# Recognition of sporulation protein YabP by a minibinder

The target is sporulation protein YabP, from unclassified Eubacteriales.

Target sequence: MVVNEKREAAVKHNISMDNRQRFSASGIVEVISFEESVIIIDTKQGVLVIKGKNLHIDKLNLETSEIELNGQIDSLTYNSNPKRKTKGFIKSLFK

Starting binder sequence: SEEELERRARRKAERFARMLERQSRRDPRDYPYIYVYRARDSNGRLRRFRYTIRKTRNGIEIQ

In silico complex, binder last:
């Protein structure tokens, strides 16, 4: 439970997506992993897994808590089980 | 300690930089990337470590 209290109070998690190609988000805490087919980010609202093809991070500024990425986006999945730890959630997606 | 936190923060920034190097698309105009790690030290004081990741002719550098 190490949470940046200043970030919780100031920055909301918001996302936008254009044509399933450009994805922008705020309230980003950490980039856990990224590859051309999967980007995994920790957000104020939980871990988000972005699956697709030819995914690239075009901009990251963790000072402003913002990310932009580009590619072909197939799915967005948040960890929906509040009791599931991040590693277990990620493992369930990569069988 | 603050020294332990700084070492952890640097390792996280370096890990992110290595992931950037693995991208097949390498557009220099995407740089710089701004990586920040925030955590509380043993005294409860909020510490913040900011790194700028730049593309140079020698590769990716973290400042």
């Amino acid at each position: 439970m190490v949470v940046n209290e200043k970030r919780e109070a100031a920055v909301k998690h918001n996302i936008s997506m254009d044509n399933r190609q450009r994805f922008s988000a705020s309230g980003i805490v950490e980039v856990i992993s990224f590859e051309e087919s999967v980007i995994i980010i920790d957000t104020k609202q939980g871990v988000l897994v972005i699956k697709g093809k030819n995914l690239h991070i075009d901009k990251l500024n963790l000072e402003t808590s913002e990310i932009e990425l580009n590619g072909q986006i197939d799915s967005l999945t948040y960890n929906s089980n509040p009791k599931r730890k991040t590693k277990g959630f990620i493992k369930s997606l990569f069988k | 300690s603050e020294e332990e936190l700084e070492r952890r923060a640097r390792r996280k920034a370096e890990r992110f930089a290595r992931m950037l190097e693995r991208q097949s698309r390498r557009d220099p105009r995407d740089y710089p990337y701004i990586y920040v790690y925030r955590a509380r030290d043993s005294n409860g004081r909020l510490r913040r470590f900011r790194y700028t990741i730049r593309k140079t002719r020698n590769g990716i550098e973290i400042q």

All structures and binding outcomes described here are computed predictions, not measurements.

## 1. Arg38 to Lys

In the Arg38 to Lys variant, predicted recognition of the target is essentially intact. Arg38, on the binder's first strand, rests against target Asn4 and hydrogen-bonds to the backbone of target Leu62. Lysine keeps the charge but finds no lasting partner, suggesting that these contacts add little here. The starting design remains the parent sequence, the best design so far and the basis of the next variant.

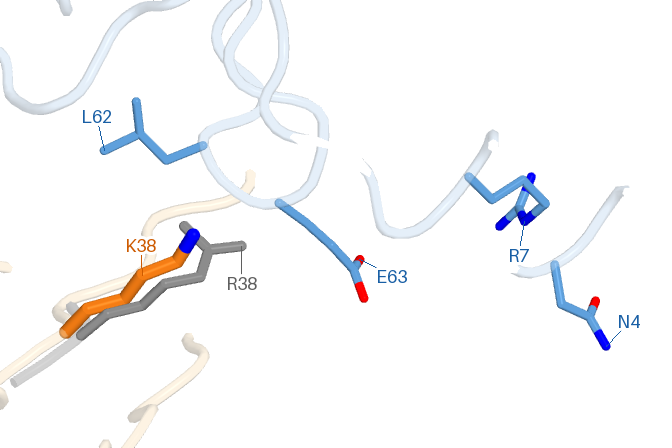
Arg38 to Lys near target Asn4, Leu62 and Glu63, with the old side chain gray, the new one orange and target residues blue. Each close-up shows one of several predicted models, with close polar atoms joined by dashes; the discussion ignores those that don't recur across predictions.

## 2. Met19 to Trp, Arg22 to Met and Gln23 to Leu

The variant combining Met19 to Trp, Arg22 to Met and Gln23 to Leu is predicted to be a far worse binder than the parent sequence. All three lie in the binder's first helix, where position 22 makes no lasting target contact before or after. Trp19 keeps methionine's contact with target Phe34 but loses Ser33. Gln23 lies against target Phe34 and His56 and hydrogen-bonds to the Ile57 backbone, whereas leucine meets only the acidic Glu36. Losing that polar anchor may matter, although the mutations are not tested separately. None is kept.

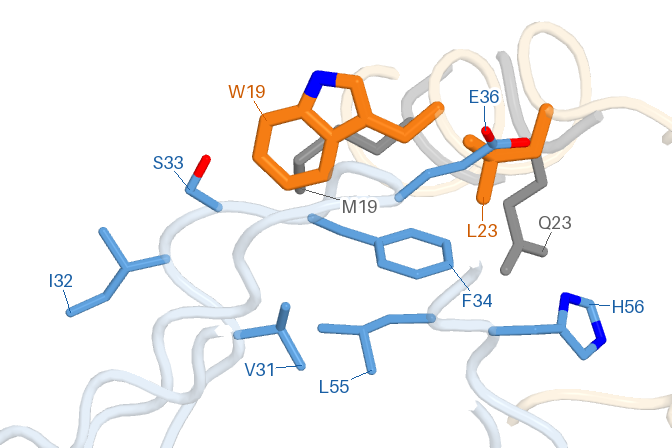
Met19 to Trp and Gln23 to Leu, with target Ser33, Phe34, Glu36 and His56.

## 3. Arg25 to Leu

In the model, the Arg25 to Leu variant looks like a much worse binder than the parent sequence. Arg25, in the binder's first helix, lies against target His56 and forms a salt bridge with target Asp58. With leucine, the binder cannot be placed reliably on the target. Loss of the charge pair is a plausible cause, and arginine stays.

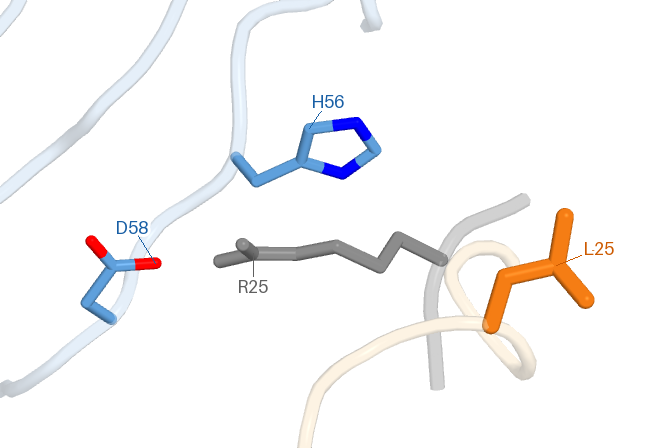
Arg25 to Leu, overlaid on the parent sequence's pose, with target His56 and Asp58.

## 4. Tyr33 to Trp

Should Tyr33 to Trp be adopted, the target is expected to be held far more weakly. Tyr33, on the binder's first strand, fits against target Ile57, Lys59 and Leu60 and hydrogen-bonds to the Ile57 backbone. Tryptophan yields no dependable arrangement of the complex, perhaps because its larger ring does not fit the site. The mutation is dropped.

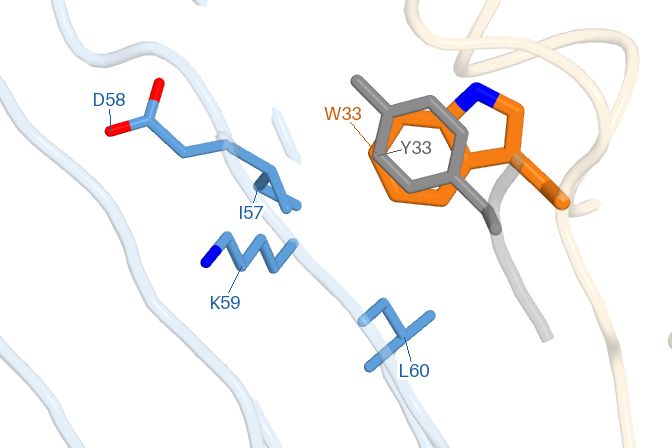
Tyr33 to Trp, with target Ile57, Asp58, Lys59 and Leu60.

## 5. Arg25 to Gln

In the Arg25 to Gln variant, computed recognition of the target is poorer. The salt bridge to target Asp58 disappears, and glutamine only grazes target Glu36 and His56. A new hydrogen bond from binder Arg26 to the target's Ile57 backbone does not make up the difference. Both neutral replacements fall short, which suggests that the charge matters, and Arg25 is retained.

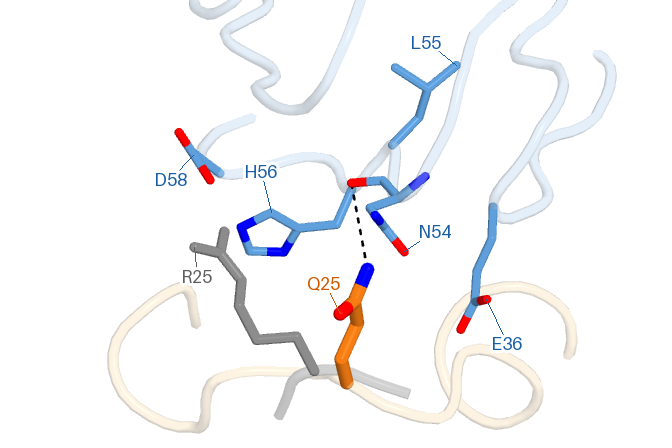
Arg25 to Gln, with target Glu36, His56 and Asp58.

## 6. Arg15 to Leu, Gln23 to Lys and Arg25 to Gln

The variant with Arg15 to Leu, Gln23 to Lys and Arg25 to Gln is modelled as a worse binder than the parent sequence. On the binder's helix, position 15 has no lasting target contact in either form, and position 25 loses target His56 and Asp58. Lys23 keeps target Phe34 but trades His56 and the Ile57 backbone bond for contact with Glu35. Binder Arg22 gains a salt bridge to target Glu35, while binder Ser24 loses its bond to target Glu36. Arg25 to Gln is unfavorable alone, so the other mutations cannot be judged. The set is discarded.

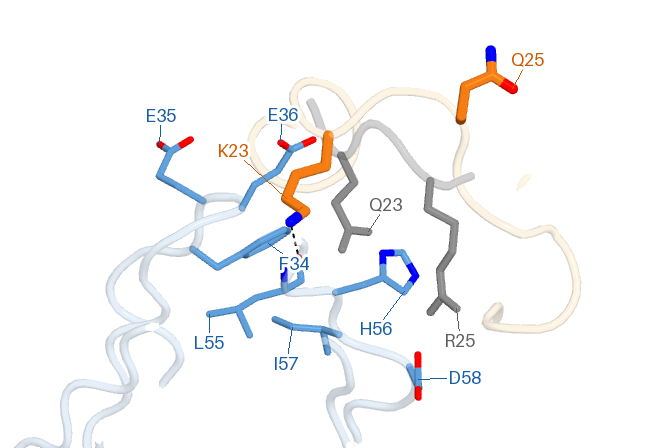
Gln23 to Lys and Arg25 to Gln, with target Phe34, Glu35, His56, Ile57 and Asp58.

## 7. Lys55 to Gln

The Lys55 to Gln variant looks, by prediction, like a better binder than the parent sequence. Position 55 is on the binder's second strand, and neither side chain engages the target steadily, so the contacts do not explain the gain. Gln55 joins the parent sequence.

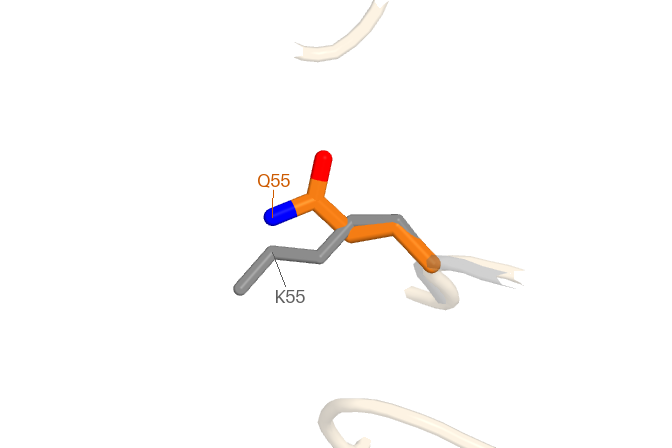
Lys55 to Gln, with no target residue near enough to be drawn.

## 8. Lys12 to Arg

With Lys12 to Arg adopted, the target is predicted to be held more tightly. Lys12, in the binder's first helix, forms a salt bridge with target Glu30, whereas arginine only brushes Glu30 and the target's Val2, Val3 and Asn4. Elsewhere, the backbones of binder Val36 and Arg38 gain hydrogen bonds to target Asn4, and that of Arg38 pairs with the backbone of target Glu5. Engaging the target's N-terminal segment may account for the gain. Arg12 is carried forward.

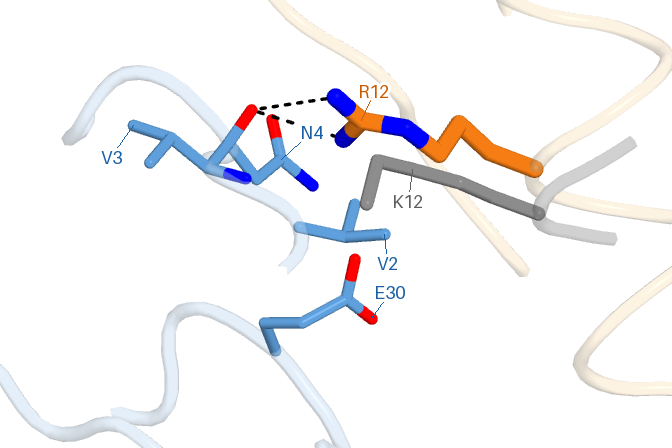
Lys12 to Arg, with target Val2, Val3, Asn4 and Glu30.

## 9. Tyr33 to Phe

In the Tyr33 to Phe variant, modelled recognition of the target is poorer. The ring still meets target Lys59 and Leu60, but it exchanges Ile57 for Asp58 and has no hydroxyl to offer the Ile57 backbone. In this setting, the hydroxyl may help to seat the ring. The parent sequence is unchanged.

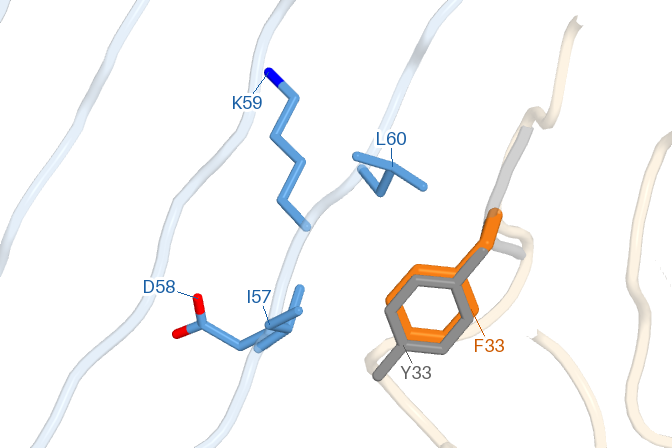
Tyr33 to Phe, with target Ile57, Asp58, Lys59 and Leu60.

## 10. Met19 to Arg, Asp30 to Pro and Tyr35 to Phe

The variant carrying Met19 to Arg, Asp30 to Pro and Tyr35 to Phe is computed to be a far worse binder than the parent sequence. Arg19 gives up target Ser33 but gains a bond to the Phe34 backbone and a salt bridge with Glu35. Pro30 removes a negative charge from a binder loop beside target Asp58. Phe35, on the binder's first strand, keeps target Leu62 but loses tyrosine's hydrogen bond and packing with Glu30. The binder also shifts and loses its bonds to target Asn4. These losses may outweigh the improved charge pairing, though no single mutation can be blamed. The variant is set aside.

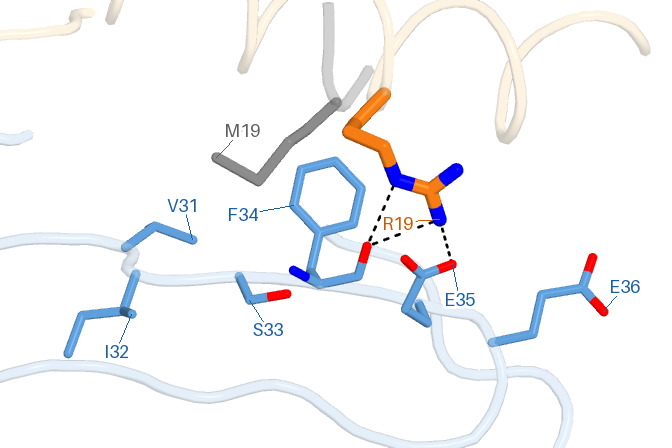
Met19 to Arg, with target Ser33, Phe34 and Glu35.

## 11. Arg26 to Leu

The Arg26 to Leu variant looks like a much worse binder than the parent sequence in the prediction. Neither residue, late in the binder's first helix, has a lasting target partner. Yet the binder moves, and its backbone bonds to target Asn4 and Glu5 vanish. Local contacts do not explain this, although a positive charge might help orient the binder on an acidic surface. Arg26 stays.

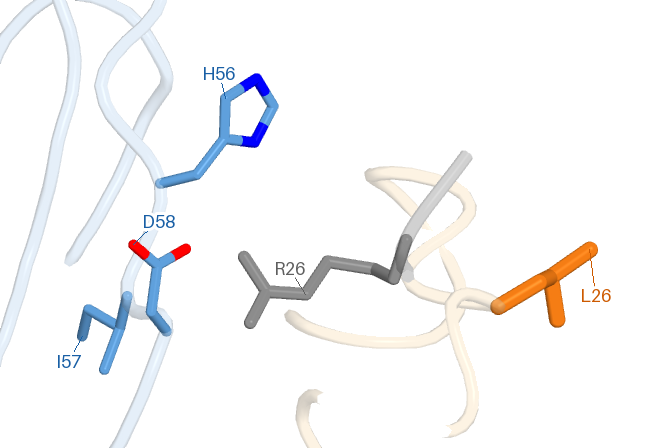
Arg26 to Leu, with target His56, Ile57 and Asp58.

## 12. Asp30 to Pro, Pro32 to Glu and Tyr33 to Phe

Should Asp30 to Pro, Pro32 to Glu and Tyr33 to Phe be adopted together, the target is expected to be held more tightly. Pro30 makes no lasting target contact but removes the like charge beside target Asp58, and binder position 32 stays out of the interface. Phe33 lacks tyrosine's hydrogen bond, yet here it keeps target Ile57, Lys59 and Leu60.

The binder shifts, releasing its backbone bonds to target Asn4 and Glu5. Its Gln23 regains target His56 and the Ile57 backbone, and its Arg26 reaches target Glu36. Relief of repulsion and a reshaped loop may explain why Phe33, unfavorable alone, is now accommodated, but the credit belongs to the combination. All three mutations enter the parent sequence.

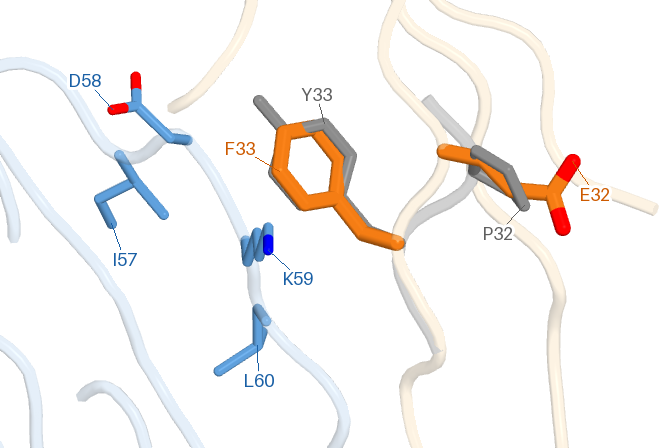
Tyr33 to Phe and Pro32 to Glu, with target Ile57, Asp58, Lys59 and Leu60.

## 13. Tyr31 to Leu

In the Tyr31 to Leu variant, predicted recognition of the target is about the same. Tyr31, on the binder's first strand, rests on target His56 and Asp58, which leucine only skims. Binder Gln23 replaces Asp27 as a hydrogen-bond partner of target His56, and binder Arg29 gains a salt bridge to target Asp58. These exchanges may offset the lost packing. With no gain, Tyr31 remains.

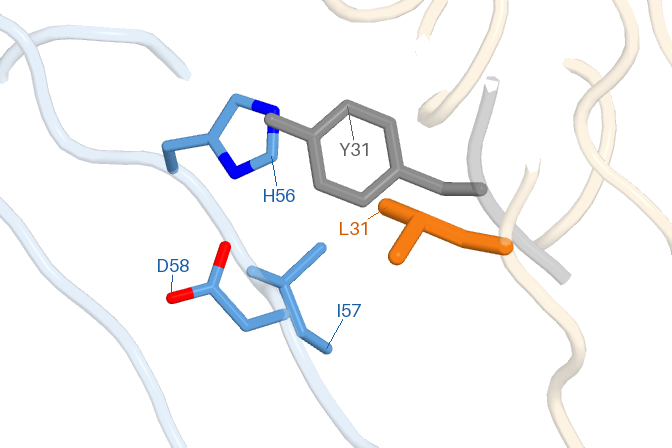
Tyr31 to Leu, with target His56, Ile57 and Asp58.

## 14. Ile34 to Trp, Tyr35 to Arg and Arg38 to Asn

The variant with Ile34 to Trp, Tyr35 to Arg and Arg38 to Asn is predicted to be a far worse binder than the parent sequence. Trp34 preserves the binder strand's backbone pairing with target Leu60 and Leu62 and its contact with Asn61. Arg35 replaces the hydrogen bond to target Glu30 with a salt bridge and lies along Leu60 and Leu62. Asn38 loses the bond to the target's Leu62 backbone, and binder Arg48 loses its salt bridge to target Glu63. A flexible arginine may substitute poorly for the tyrosine ring, but the effects cannot be separated. Nothing is carried forward.

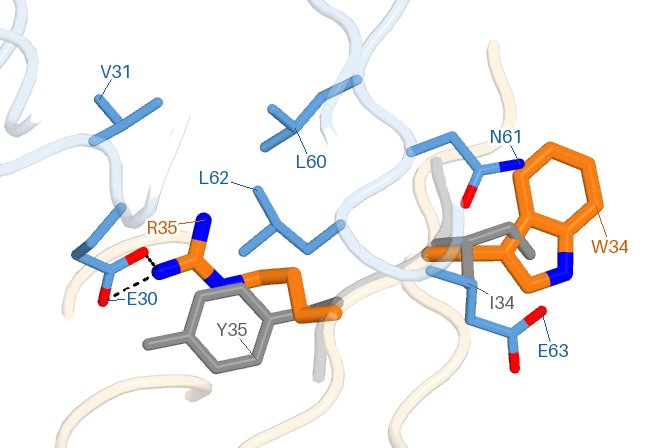
Ile34 to Trp and Tyr35 to Arg, with target Glu30, Leu60, Asn61 and Leu62.

## 15. Phe16 to Leu

As modelled, the Phe16 to Leu variant looks like a worse binder than the parent sequence. From the binder's first helix, both side chains reach the hydrophobic patch formed by target Val31, Phe34 and Leu60. The smaller leucine probably fills it less completely, although polar contacts also rearrange elsewhere. Phe16 is kept.

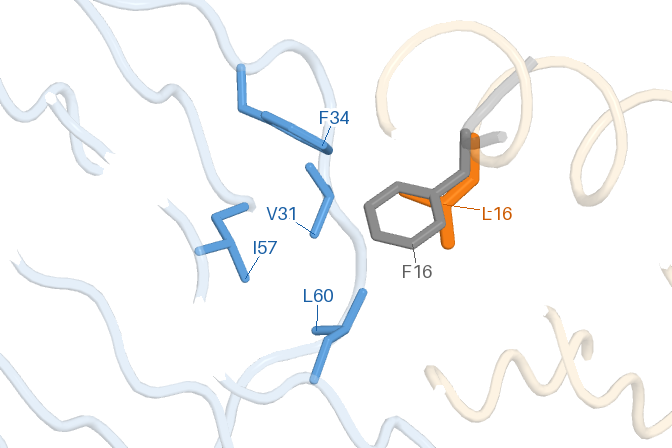
Phe16 to Leu, with target Val31, Phe34, Ile57 and Leu60.

## 16. Asp27 to Asn

If Asp27 to Asn is adopted, the target is predicted to be held more weakly. Asp27, in the loop after the binder's first helix, sits against target His56 and hydrogen-bonds to it. Asparagine scarcely reaches the histidine, and binder Tyr31 loses contact with it too. Since the two side chains are similar in size, the carboxylate is probably what matters. Asp27 stays.

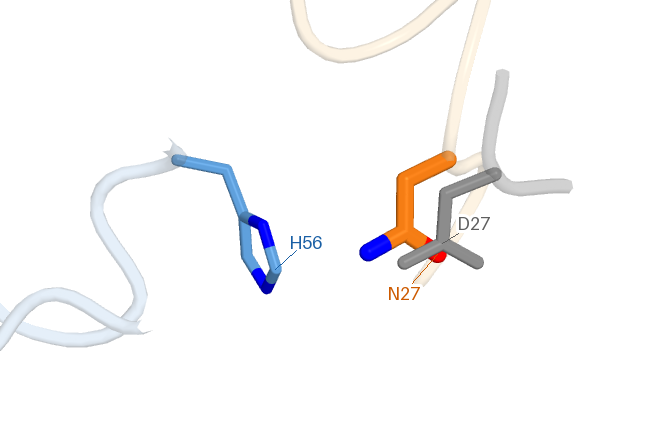
Asp27 to Asn, with target His56.

## 17. Arg12 to Gln, Arg15 to Gln and Tyr35 to Phe

In the variant combining Arg12 to Gln, Arg15 to Gln and Tyr35 to Phe, computed recognition of the target is much poorer. In the parent sequence, Arg12 now forms a salt bridge with target Glu30, and Arg15 bonds to the backbone of target Ile32. Neither glutamine maintains a contact, and Phe35 keeps target Leu62 while losing Glu30. Depriving Glu30 of these partners is a plausible cause, though not an isolated one. The mutations are dropped.

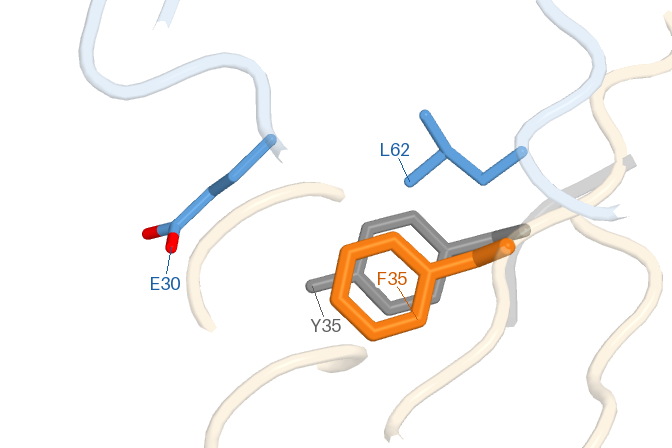
Tyr35 to Phe, with target Glu30 and Leu62.

## 18. Val36 to Gln

The Val36 to Gln variant is expected to be about as good a binder as the parent sequence. Either side chain, on the binder's first strand, rests against target Leu62 and Glu63. Binder Arg38 loses its bond to the former and binder Arg48 its salt bridge to the latter, suggesting that this edge of the interface is tolerant. Val36 is retained.

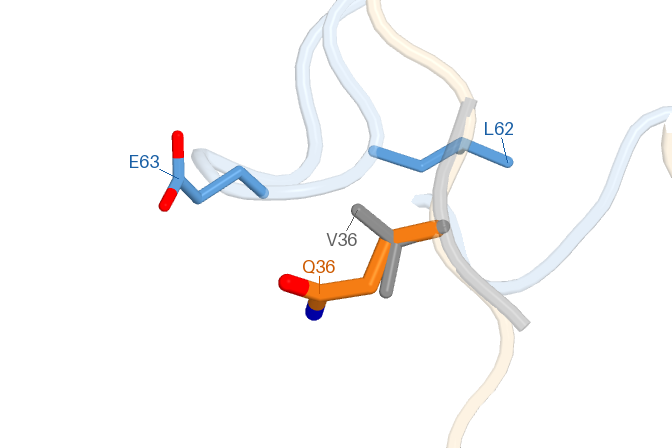
Val36 to Gln, with target Leu62 and Glu63.

## The final design and what YabP asks of a binder

The best design is variant 12, which carries Lys12 to Arg, Asp30 to Pro, Pro32 to Glu, Tyr33 to Phe and Lys55 to Gln. It is predicted to bind far better than the starting design, and its interface is modelled with confidence.

Final binder sequence: SEEELERRARRRAERFARMLERQSRRDPRPYEFIYVYRARDSNGRLRRFRYTIRQTRNGIEIQ

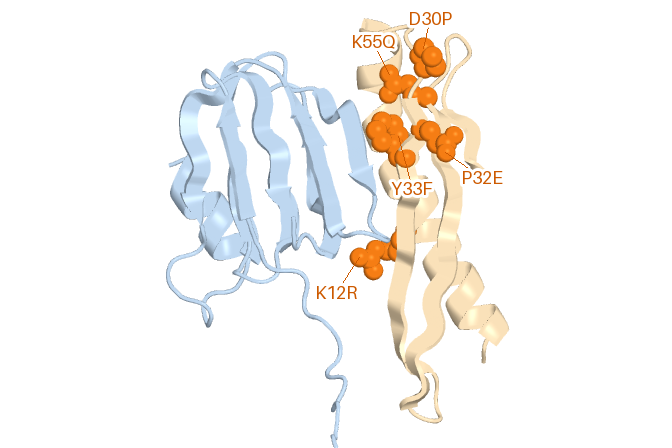
The final complex, with the target pale blue, the binder pale orange and side chains that differ from the start as orange spheres.

The predictions favor a binder that pairs a strand, through the backbone of position 34, with target Leu60 and Leu62, and lays a helix across target Phe34. Binder Phe16, Met19 and Leu20 cover that hydrophobic surface, with an aromatic ring preferred to leucine at 16. Binder position 33 suits a single ring against target Ile57, Lys59 and Leu60: tyrosine with the original loop, or phenylalanine alongside Pro30 and Glu32.

Around this core, the predictions favor complementary polar groups. Binder Arg12 and Tyr35 serve target Glu30, binder Asp27 bonds to target His56, and binder Arg15 and Gln23 reach the target's backbone. Arginine is preferred at binder positions 25 and 26, even though Arg25 has no lasting contact in the final complex. Positions 31, 36 and 38 each tolerate the single substitution tried.

The models argue against tryptophan at binder position 33 and against neutral replacements at 25, 26 or 27. Less certainly, because the evidence comes from combined mutations, they discourage replacing binder Met19, Gln23 or Tyr35, or leaving an acidic side chain at position 30 beside target Asp58.